# Mutating a minibinder against CbpM

The target is the chaperone modulatory protein CbpM from Gammaproteobacteria.

Target sequence: MTEHYFKLSLTDICVAVRLPEAVFVELVQHDIVRPLGAEPAQWVFDTSMLAIAQRAARLHRDLELDWAAVAIVEKLIEQREQLQSENQLLRQQLDRFLDESRNF

Starting binder sequence: HDEEESEESEERFRRVARITLRFVRRIRELLREGTAEGAEAAEELFDQLLQFLQREKNQAEPSDEERYKRLFILGVRLLNMDDEEFERFLRRA

The two are predicted to dock like this:
């Protein structure tokens, strides 16, 4: 059976983002990514989690933020993206309403 | 005889690897700009690289799946190297 997305183990993702496994476990403990599986040896990551982990690793390395600070930044990014999406939806709804009112 | 299919599979893999390296070089250039615009472009290009590699993996023989995964992991690792380490890697390849 062929998988549509890459599935990554803890070892795979740590090699990719260049973090020791013990350090990456801290990243998971701070809820920055949430892999499937009960124990580290069983964890499965997908490509979206890799993208988050890569950004988190850069924030930690380049800005010298501890993992608690990185978790806050990641949460803020998520909230900003959600607000931007809601703003776009509301703008589209307003534009449709205004278009309808002009037809009178 | 399976040698022709193996040669085609190998040629395809090498092409995908060259394209991956081209993506990596371009993403590194964009990140080096140090601007918000460069970082945004780099994220878009990384998404394109990811979609490209997933498509190529899905079209490849099941026996090739593991080496496409390793190529993906390597590509991301190359993005996380500093310039000195990256150049050292390229000299060995």
């Amino acid at each position: 059976m062929t998988e549509h997305y890459f599935k990554l183990s803890l070892t795979d993702i740590c090699v990719a983002v260049r973090l020791p496994e013990a350090v990456f476990v801290e990243l998971v403990q701070h809820d920055i990514v949430r892999p499937l599986g009960a124990e580290p040896a069983q964890w499965v990551f997908d490509t979206s989690m890799l993208a988050i982990a890569q950004r988190a690793a850069r924030l930690h390395r380049d800005l010298e933020l501890d993992w608690a600070a990185v978790a806050i930044v990641e949460k803020l990014i998520e909230q900003r993206e959600q607000l931007q999406s809601e703003n776009q939806l509301l703008r589209q709804q307003l534009d449709r309403f205004l278009d309808e009112s002009r037809n009178f | 005889h399976d040698e022709e299919e193996s040669e085609e599979s190998e040629e395809r893999f090498r092409r995908v690897a060259r394209i991956t390296l081209r993506f990596v070089r371009r993403i590194r250039e964009l990140l080096r700009e140090g601007t918000a615009e460069g970082a945004e472009a780099a994220e878009e290009l990384f998404d394109q690289l990811l979609q490209f590699l997933q498509r190529e993996k899905n079209q490849a023989e099941p026996s090739d799946e593991e080496r496409y995964k390793r190529l993906f992991i390597l590509g991301v690792r190359l993005l996380n190297m500093d310039d000195e380490e990256f150049e050292r890697f390229l000299r060995r390849a």

All structures and binding effects described here are computed predictions, not laboratory measurements.

## Design 1: L31E, A36V, R77A

In the starting binder, L31 on helix 1 grazes target R58, and A36 on helix 2 makes no lasting contact. On helix 3, R77 rests against target R18 and shares a backbone hydrogen bond with target A16.

Following these mutations, the binder is predicted to bind more tightly, so it becomes the template, the design on which further mutations are made. E31 forms a salt bridge with target R58, a plausible source of the gain. A77 keeps the backbone bond and touches target A16 and R18, while binder M81 also reaches R18. Removing a positive charge beside that arginine may help too.

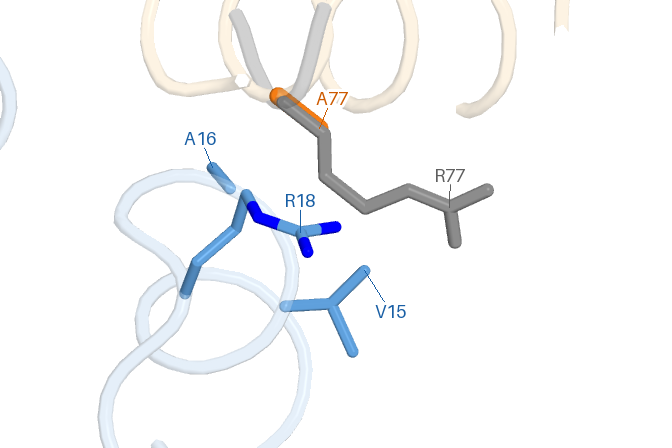
R77A, with the old side chain in gray, the new one in orange, and target V15, A16 and R18 in blue. In every panel, a dashed line is a polar contact in that particular model; the description keeps to bonds found in a majority of the models.

## Design 2: N58S, N80Q

Binder N58 on helix 2 touches target H4. N80 on helix 3 hydrogen-bonds to the backbone of target A16 and lies against target V17 and R18.

Should the binder carry both mutations, its predicted affinity falls sharply, and the template stays. No reliable bound structure emerges. Glutamine may be too long to preserve the backbone bond, but the two changes cannot be separated.

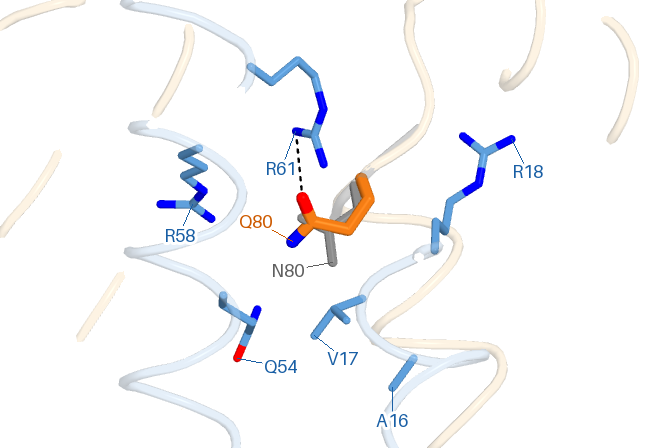
N80Q beside target A16, V17, R18, Q54, R58 and R61.

## Design 3: Q54D, K57G

On helix 2, binder Q54 leans on target Y5 and F6, and binder K57 also touches F6.

A quick look at the prediction suggests this pair helps binding, and both mutations join the template. D54 hydrogen-bonds to target T47, while G57 only brushes the two rings. Binder L53 loses its packing with target F6, but binder F46, L50 and N58 gain contacts with target Q54, A51 and Y5, respectively. The smaller residues may let helix 2 settle more comfortably.

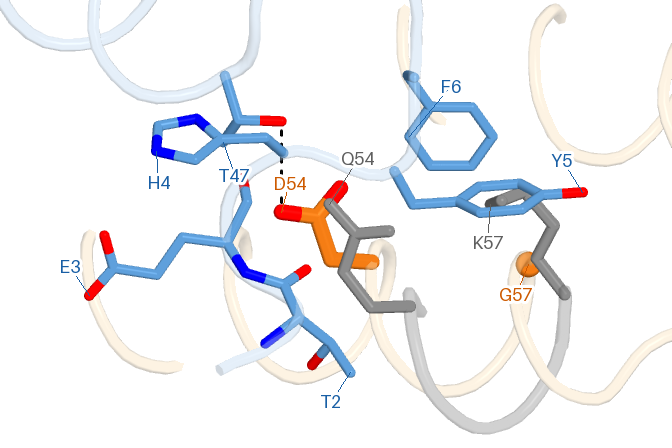
Q54D and K57G near target H4, Y5, F6 and T47.

## Design 4: L53K, D54Y, G57Y, I73V

Binder L53 and G57 skim target F6, and D54 bonds to target T47. On helix 3, I73 nestles among target L8, D12, V15 and A16.

With these four mutations, the binder is expected to bind far less tightly than the template. Y54 reaches target E3 and Y57 meets target Y5 and F6, but K53 finds no partner. The bond to target T47 disappears, and V73 no longer reaches target L8 or D12. The new aromatic contacts apparently cannot repay those losses.

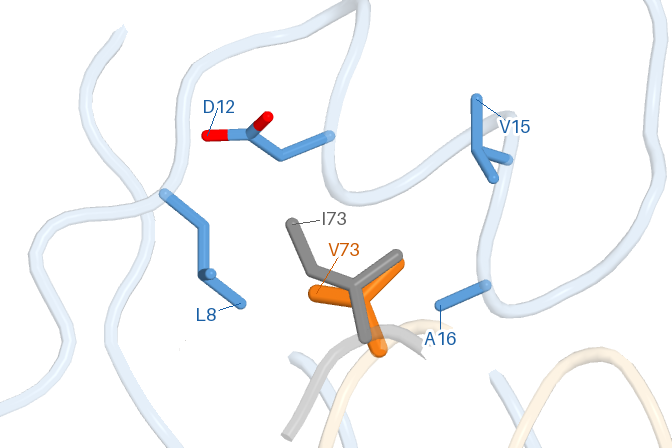
I73V among target L8, D12, V15 and A16.

## Design 5: L50W, D54H

Binder L50 sits against target T47 and A51, one helical turn from binder D54 and its bond to T47.

If the binder takes both rings, its computed affinity drops steeply. W50 contacts target Y5, F6 and T47, and H54 bonds to the backbone of target H4. Meanwhile, binder F46 loses target A51 and Q54, suggesting that the added bulk displaces helix 2.

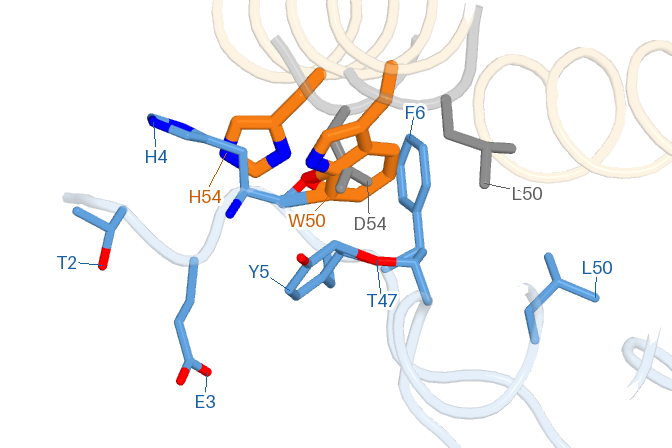
D54H and L50W with target H4, Y5, F6, T47 and L50.

## Design 6: F46Y, L50F, L79V

On helix 2, F46 covers target A51 and Q54, while binder L50 meets target T47 and A51. L79 on helix 3 just reaches target Q54.

At a glance, this trio seems to hurt predicted binding. Y46 shifts to target Q54 and R58, F50 lies on target L50 and A51, and V79 remains peripheral. Binder K69 and F72 both lose target L8, so larger residues on helix 2 may disturb the neighboring helix.

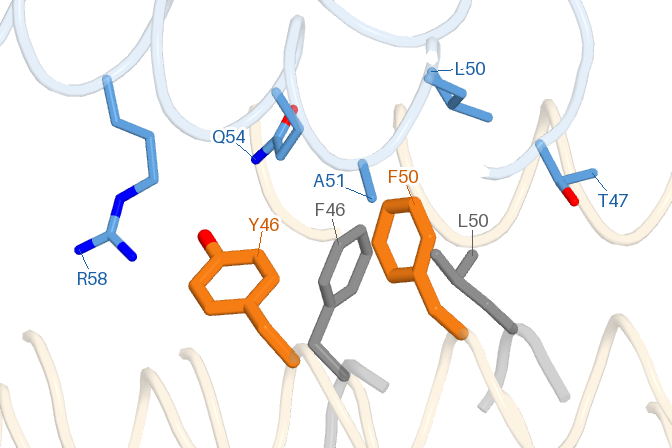
L50F and F46Y with target T47, L50, A51, Q54 and R58.

## Design 7: F46W, D54S, E65L

Binder F46 rests on target A51 and Q54, D54 bonds to target T47, and E65 on helix 3 touches target Y5.

After these mutations, modelled binding is much weaker. W46 keeps the same partners, but S54 and L65 make only glancing contacts, and binder L50 comes away from target T47 and A51. A bulkier ring and a missing hydrogen bond may together loosen helix 2.

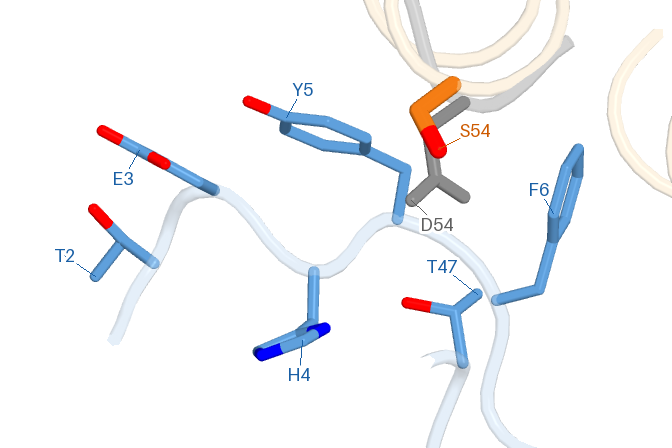
D54S near target H4, Y5, F6 and T47.

## Design 8: E31A, E43N, K69Q, V76A

Binder E31 pairs with target R58, while E43 on helix 2 has no stable partner. On helix 3, K69 forms a salt bridge with target D12, bonds to the backbone of target K7 and touches target F6 and L8. V76 meets target A16 and L50.

Should the binder carry all four mutations, its expected affinity plunges, and its position on the target becomes uncertain. Giving up two salt bridges while shrinking a hydrophobic contact is a likely cause.

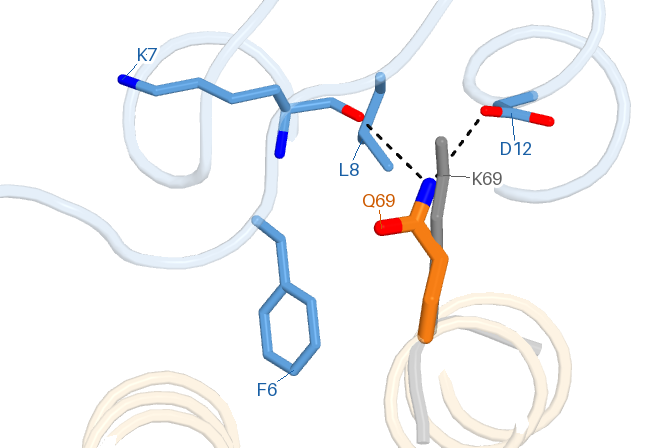
K69Q beside target F6, K7, L8 and D12.

## Design 9: F46L, D54M, V76L, N80V

Binder F46 touches target A51 and Q54, and V76 touches target A16 and L50. D54 hydrogen-bonds to target T47, and N80 to target A16 and Q54.

In brief, this set looks very damaging to predicted binding. There is no dependable complex to inspect, but methionine and valine are poor substitutes for hydrogen-bonding side chains, which may account for part of the drop.

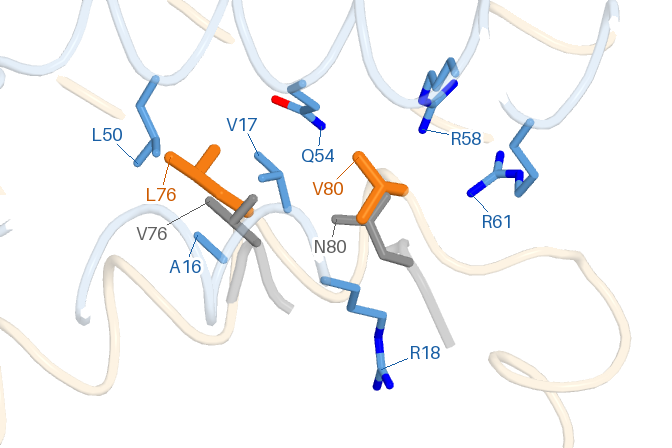
N80V and V76L with target A16, V17, R18, L50 and Q54.

## Design 10: D54Q, E65D, L79F

Binder D54 bonds to target T47, E65 lies against target Y5, and L79 grazes target Q54.

Following these mutations, the binder is predicted to hold the target far less tightly. Binder Q54 keeps the T47 bond, and F79 gains target Q54 and R58. However, D65 and N58 of the binder no longer contact target Y5, and binder L50 loses target T47. Keeping that hydrogen bond seems insufficient when the surrounding packing slips.

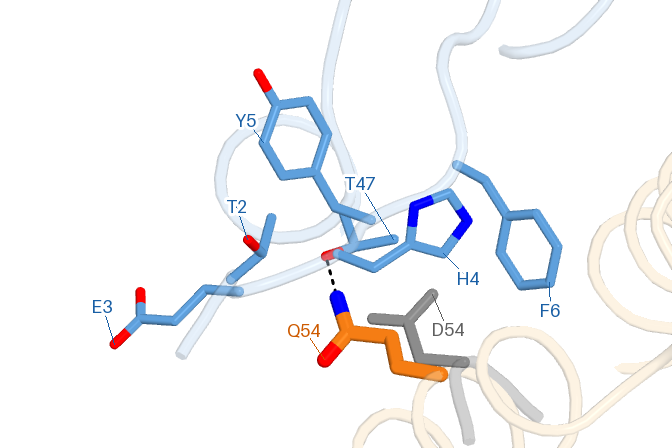
D54Q alongside target H4, Y5, F6 and T47.

## Design 11: E43Y, F46R, N80V

Binder E43 has no regular contact, F46 covers target A51 and Q54, and N80 bonds to target A16 and Q54.

If the binder carries these changes, its computed affinity falls a long way, and no bound arrangement can be trusted. Valine lacks asparagine's hydrogen-bonding amide, and R46 may bring an unwelcome positive charge toward target R55 and R58.

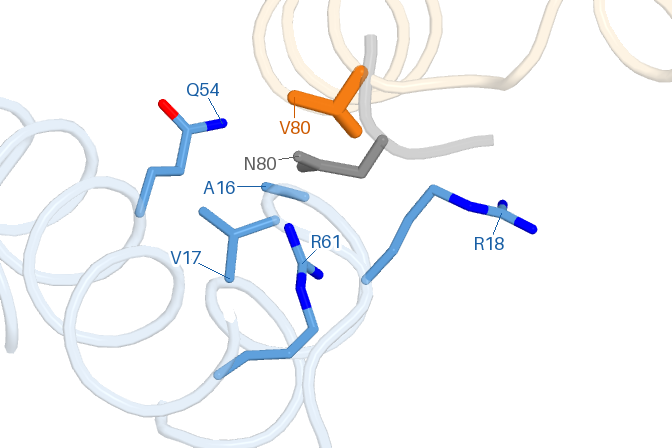
N80V beside target A16, V17, R18, Q54 and R61.

## Design 12: L53F, Y68W, I73P

Binder L53 brushes target F6, and Y68 on helix 3 presses against the same ring. I73 contacts target L8, D12, V15 and A16.

The quick read is that these mutations badly hurt predicted binding, leaving no credible placement on the target. Proline is a natural suspect because it lacks the backbone NH that a helix relies on, though the larger rings could also crowd target F6.

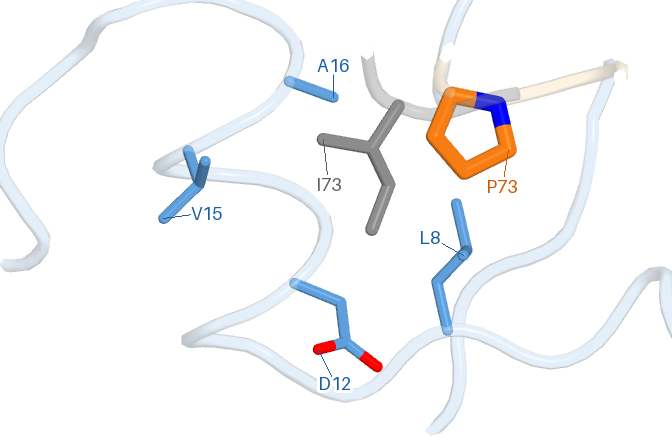
I73P with target L8, D12, V15 and A16.

## Design 13: L50R, D54E, N80T

Binder L50 touches target T47 and A51, D54 bonds to target T47, and N80 bonds to target A16 and Q54.

With these mutations, the binder is expected to bind less tightly. R50 retains only target T47, and E54 moves to target H4, Y5 and F6, bonding to the F6 backbone. T80 touches target R18 but makes neither of asparagine's hydrogen bonds, which probably contributes to the loss.

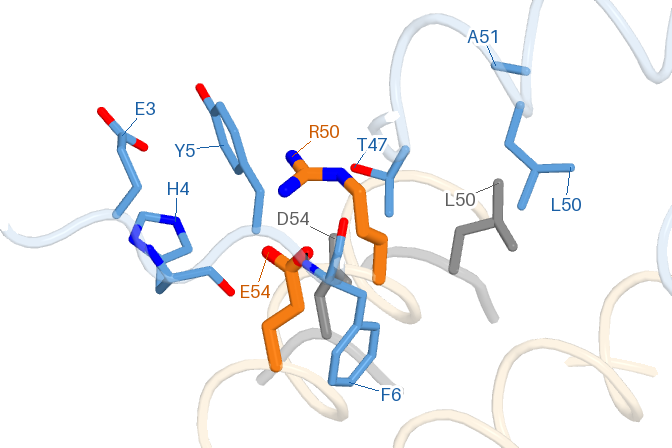
D54E and L50R near target H4, Y5, F6, T47 and A51.

## Design 14: E43N, F46Y

Binder E43 makes no persistent contact, while F46 lies across target A51 and Q54.

Should the binder take this pair, its modelled affinity falls. N43 remains unengaged and Y46 keeps both partners, so the local contacts do not explain the result. Elsewhere, binder D54 shifts its packing from target T47 to Y5, and A77 loses target R18.

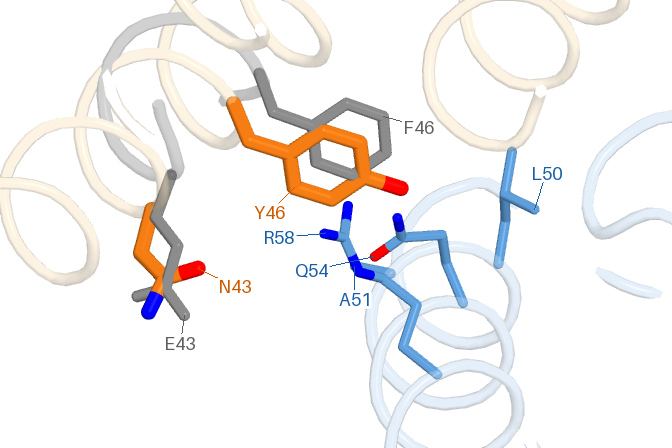
F46Y and E43N with target L50, A51, Q54 and R58.

## Design 15: E43V, D54I, I73L

Binder E43 has no fixed partner, D54 bonds to target T47, and I73 fits among target L8, D12, V15 and A16.

At first pass, this combination looks strongly harmful to predicted binding. V43 stays unengaged, I54 trades the hydrogen bond for contact with target Y5, and L73 loses target V15. Leucine and isoleucine are the same size, so shape may matter here alongside the lost bond.

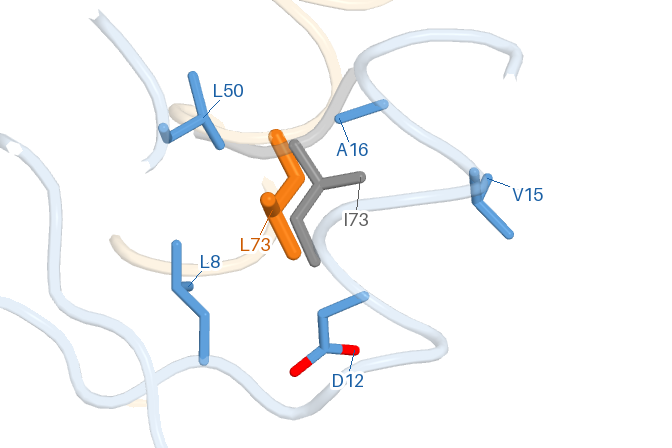
I73L among target L8, D12, V15, A16 and L50.

## Design 16: F46Q, E65Q, A77G, E85K

Binder F46 touches target A51 and Q54, E65 touches target Y5, and A77 sits against target A16 and R18. E85 on helix 4 forms a salt bridge with that same arginine.

After these mutations, computed binding is far weaker. Q46, Q65 and the G77 backbone gain hydrogen bonds to target Q54, Y5 and R18, respectively. But K85 now places a positive charge beside target R18, and packing against target A51 is lost. Those costs probably outweigh the new bonds.

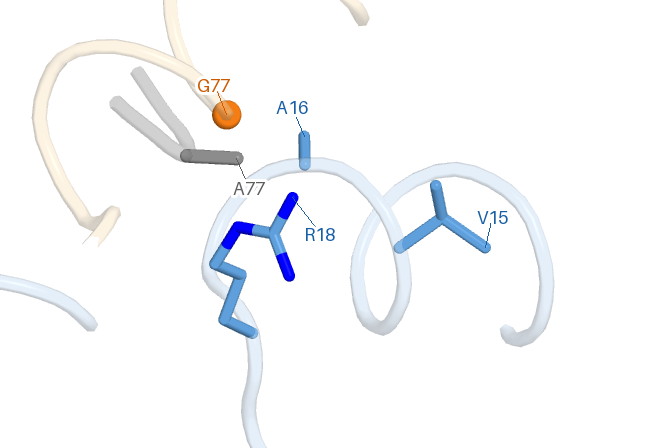
A77G beside target V15, A16 and R18.

## Design 17: D47K, N58A, E65H, F72I

Binder D47 on helix 2 has no lasting contact, while N58 and E65 both touch target Y5. F72 on helix 3 spans target F6, L8, T47 and L50.

Should the binder carry these four mutations, its predicted affinity rises, and it becomes the template. K47 forms a salt bridge with target E81, despite lying near the positive target R55. A58 keeps target Y5, and H65 hydrogen-bonds to that tyrosine while touching both it and target F6. I72 retains only target F6, and binder D54 switches its hydrogen bond from target T47 to the F6 backbone. The added polar contacts may outweigh the reduced packing, though no single mutation can take the credit.

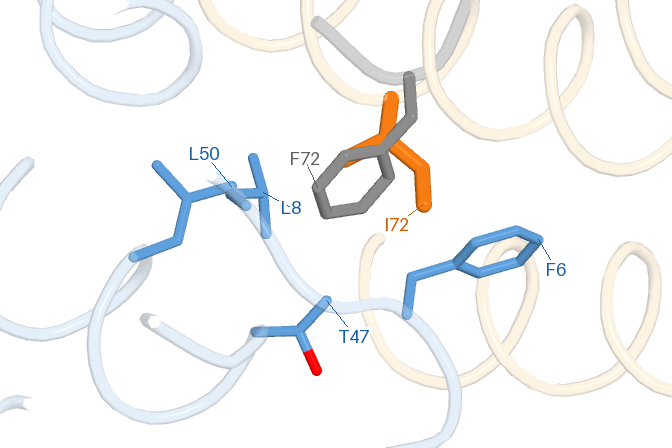
F72I with target F6, L8, T47 and L50.

## What CbpM wants from a binder

Design 17 is the best overall, with much stronger predicted binding than the start. It carries L31E, A36V, D47K, Q54D, K57G, N58A, E65H, F72I and R77A.

Final binder sequence: HDEEESEESEERFRRVARITLRFVRRIRELEREGTVEGAEAAEELFKQLLQFLDREGAQAEPSDHERYKRLIILGVALLNMDDEEFERFLRRA

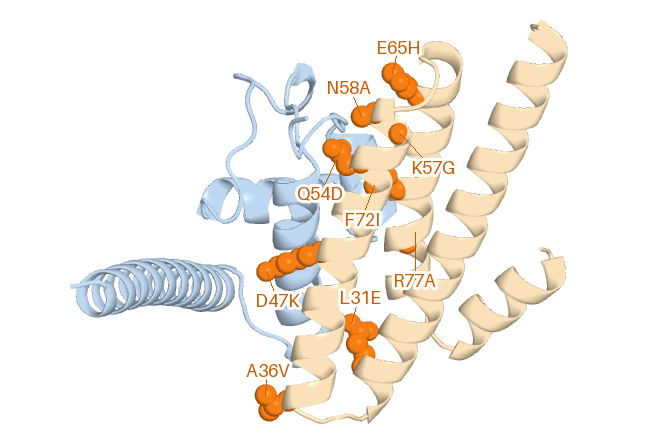
The final complex, with the target in pale blue, the binder in pale orange, and side chains that differ from the start as orange spheres.

The predictions favor an interface carried by binder helices 2 and 3, although mutations always come in groups, so each position's preference is an inference. Its hydrophobic center uses phenylalanine at 46 and leucine at 50 over target A51, with isoleucine at 73 and valine at 76 around target A16. Binder A58, H65, Y68 and I72 gather around target Y5 and F6.

Around that center, the predictions favor polar side chains that reach the target's backbone: aspartate at 54, lysine at 69 and asparagine at 80. They also favor complementary charges, with binder E31, E43 and E85 facing target R58, R55 and R18, and binder K47 and K69 facing target E81 and D12.

The changes to avoid are those that accompany weaker predicted binding: replacing binder F46, L50, D54, I73 or N80, even with close relatives, putting proline in helix 3, or removing or reversing paired charges. Smaller residues at binder positions 57, 58, 72 and 77 can belong to improved designs, so the predictions favor fit and well-placed polar groups over added bulk.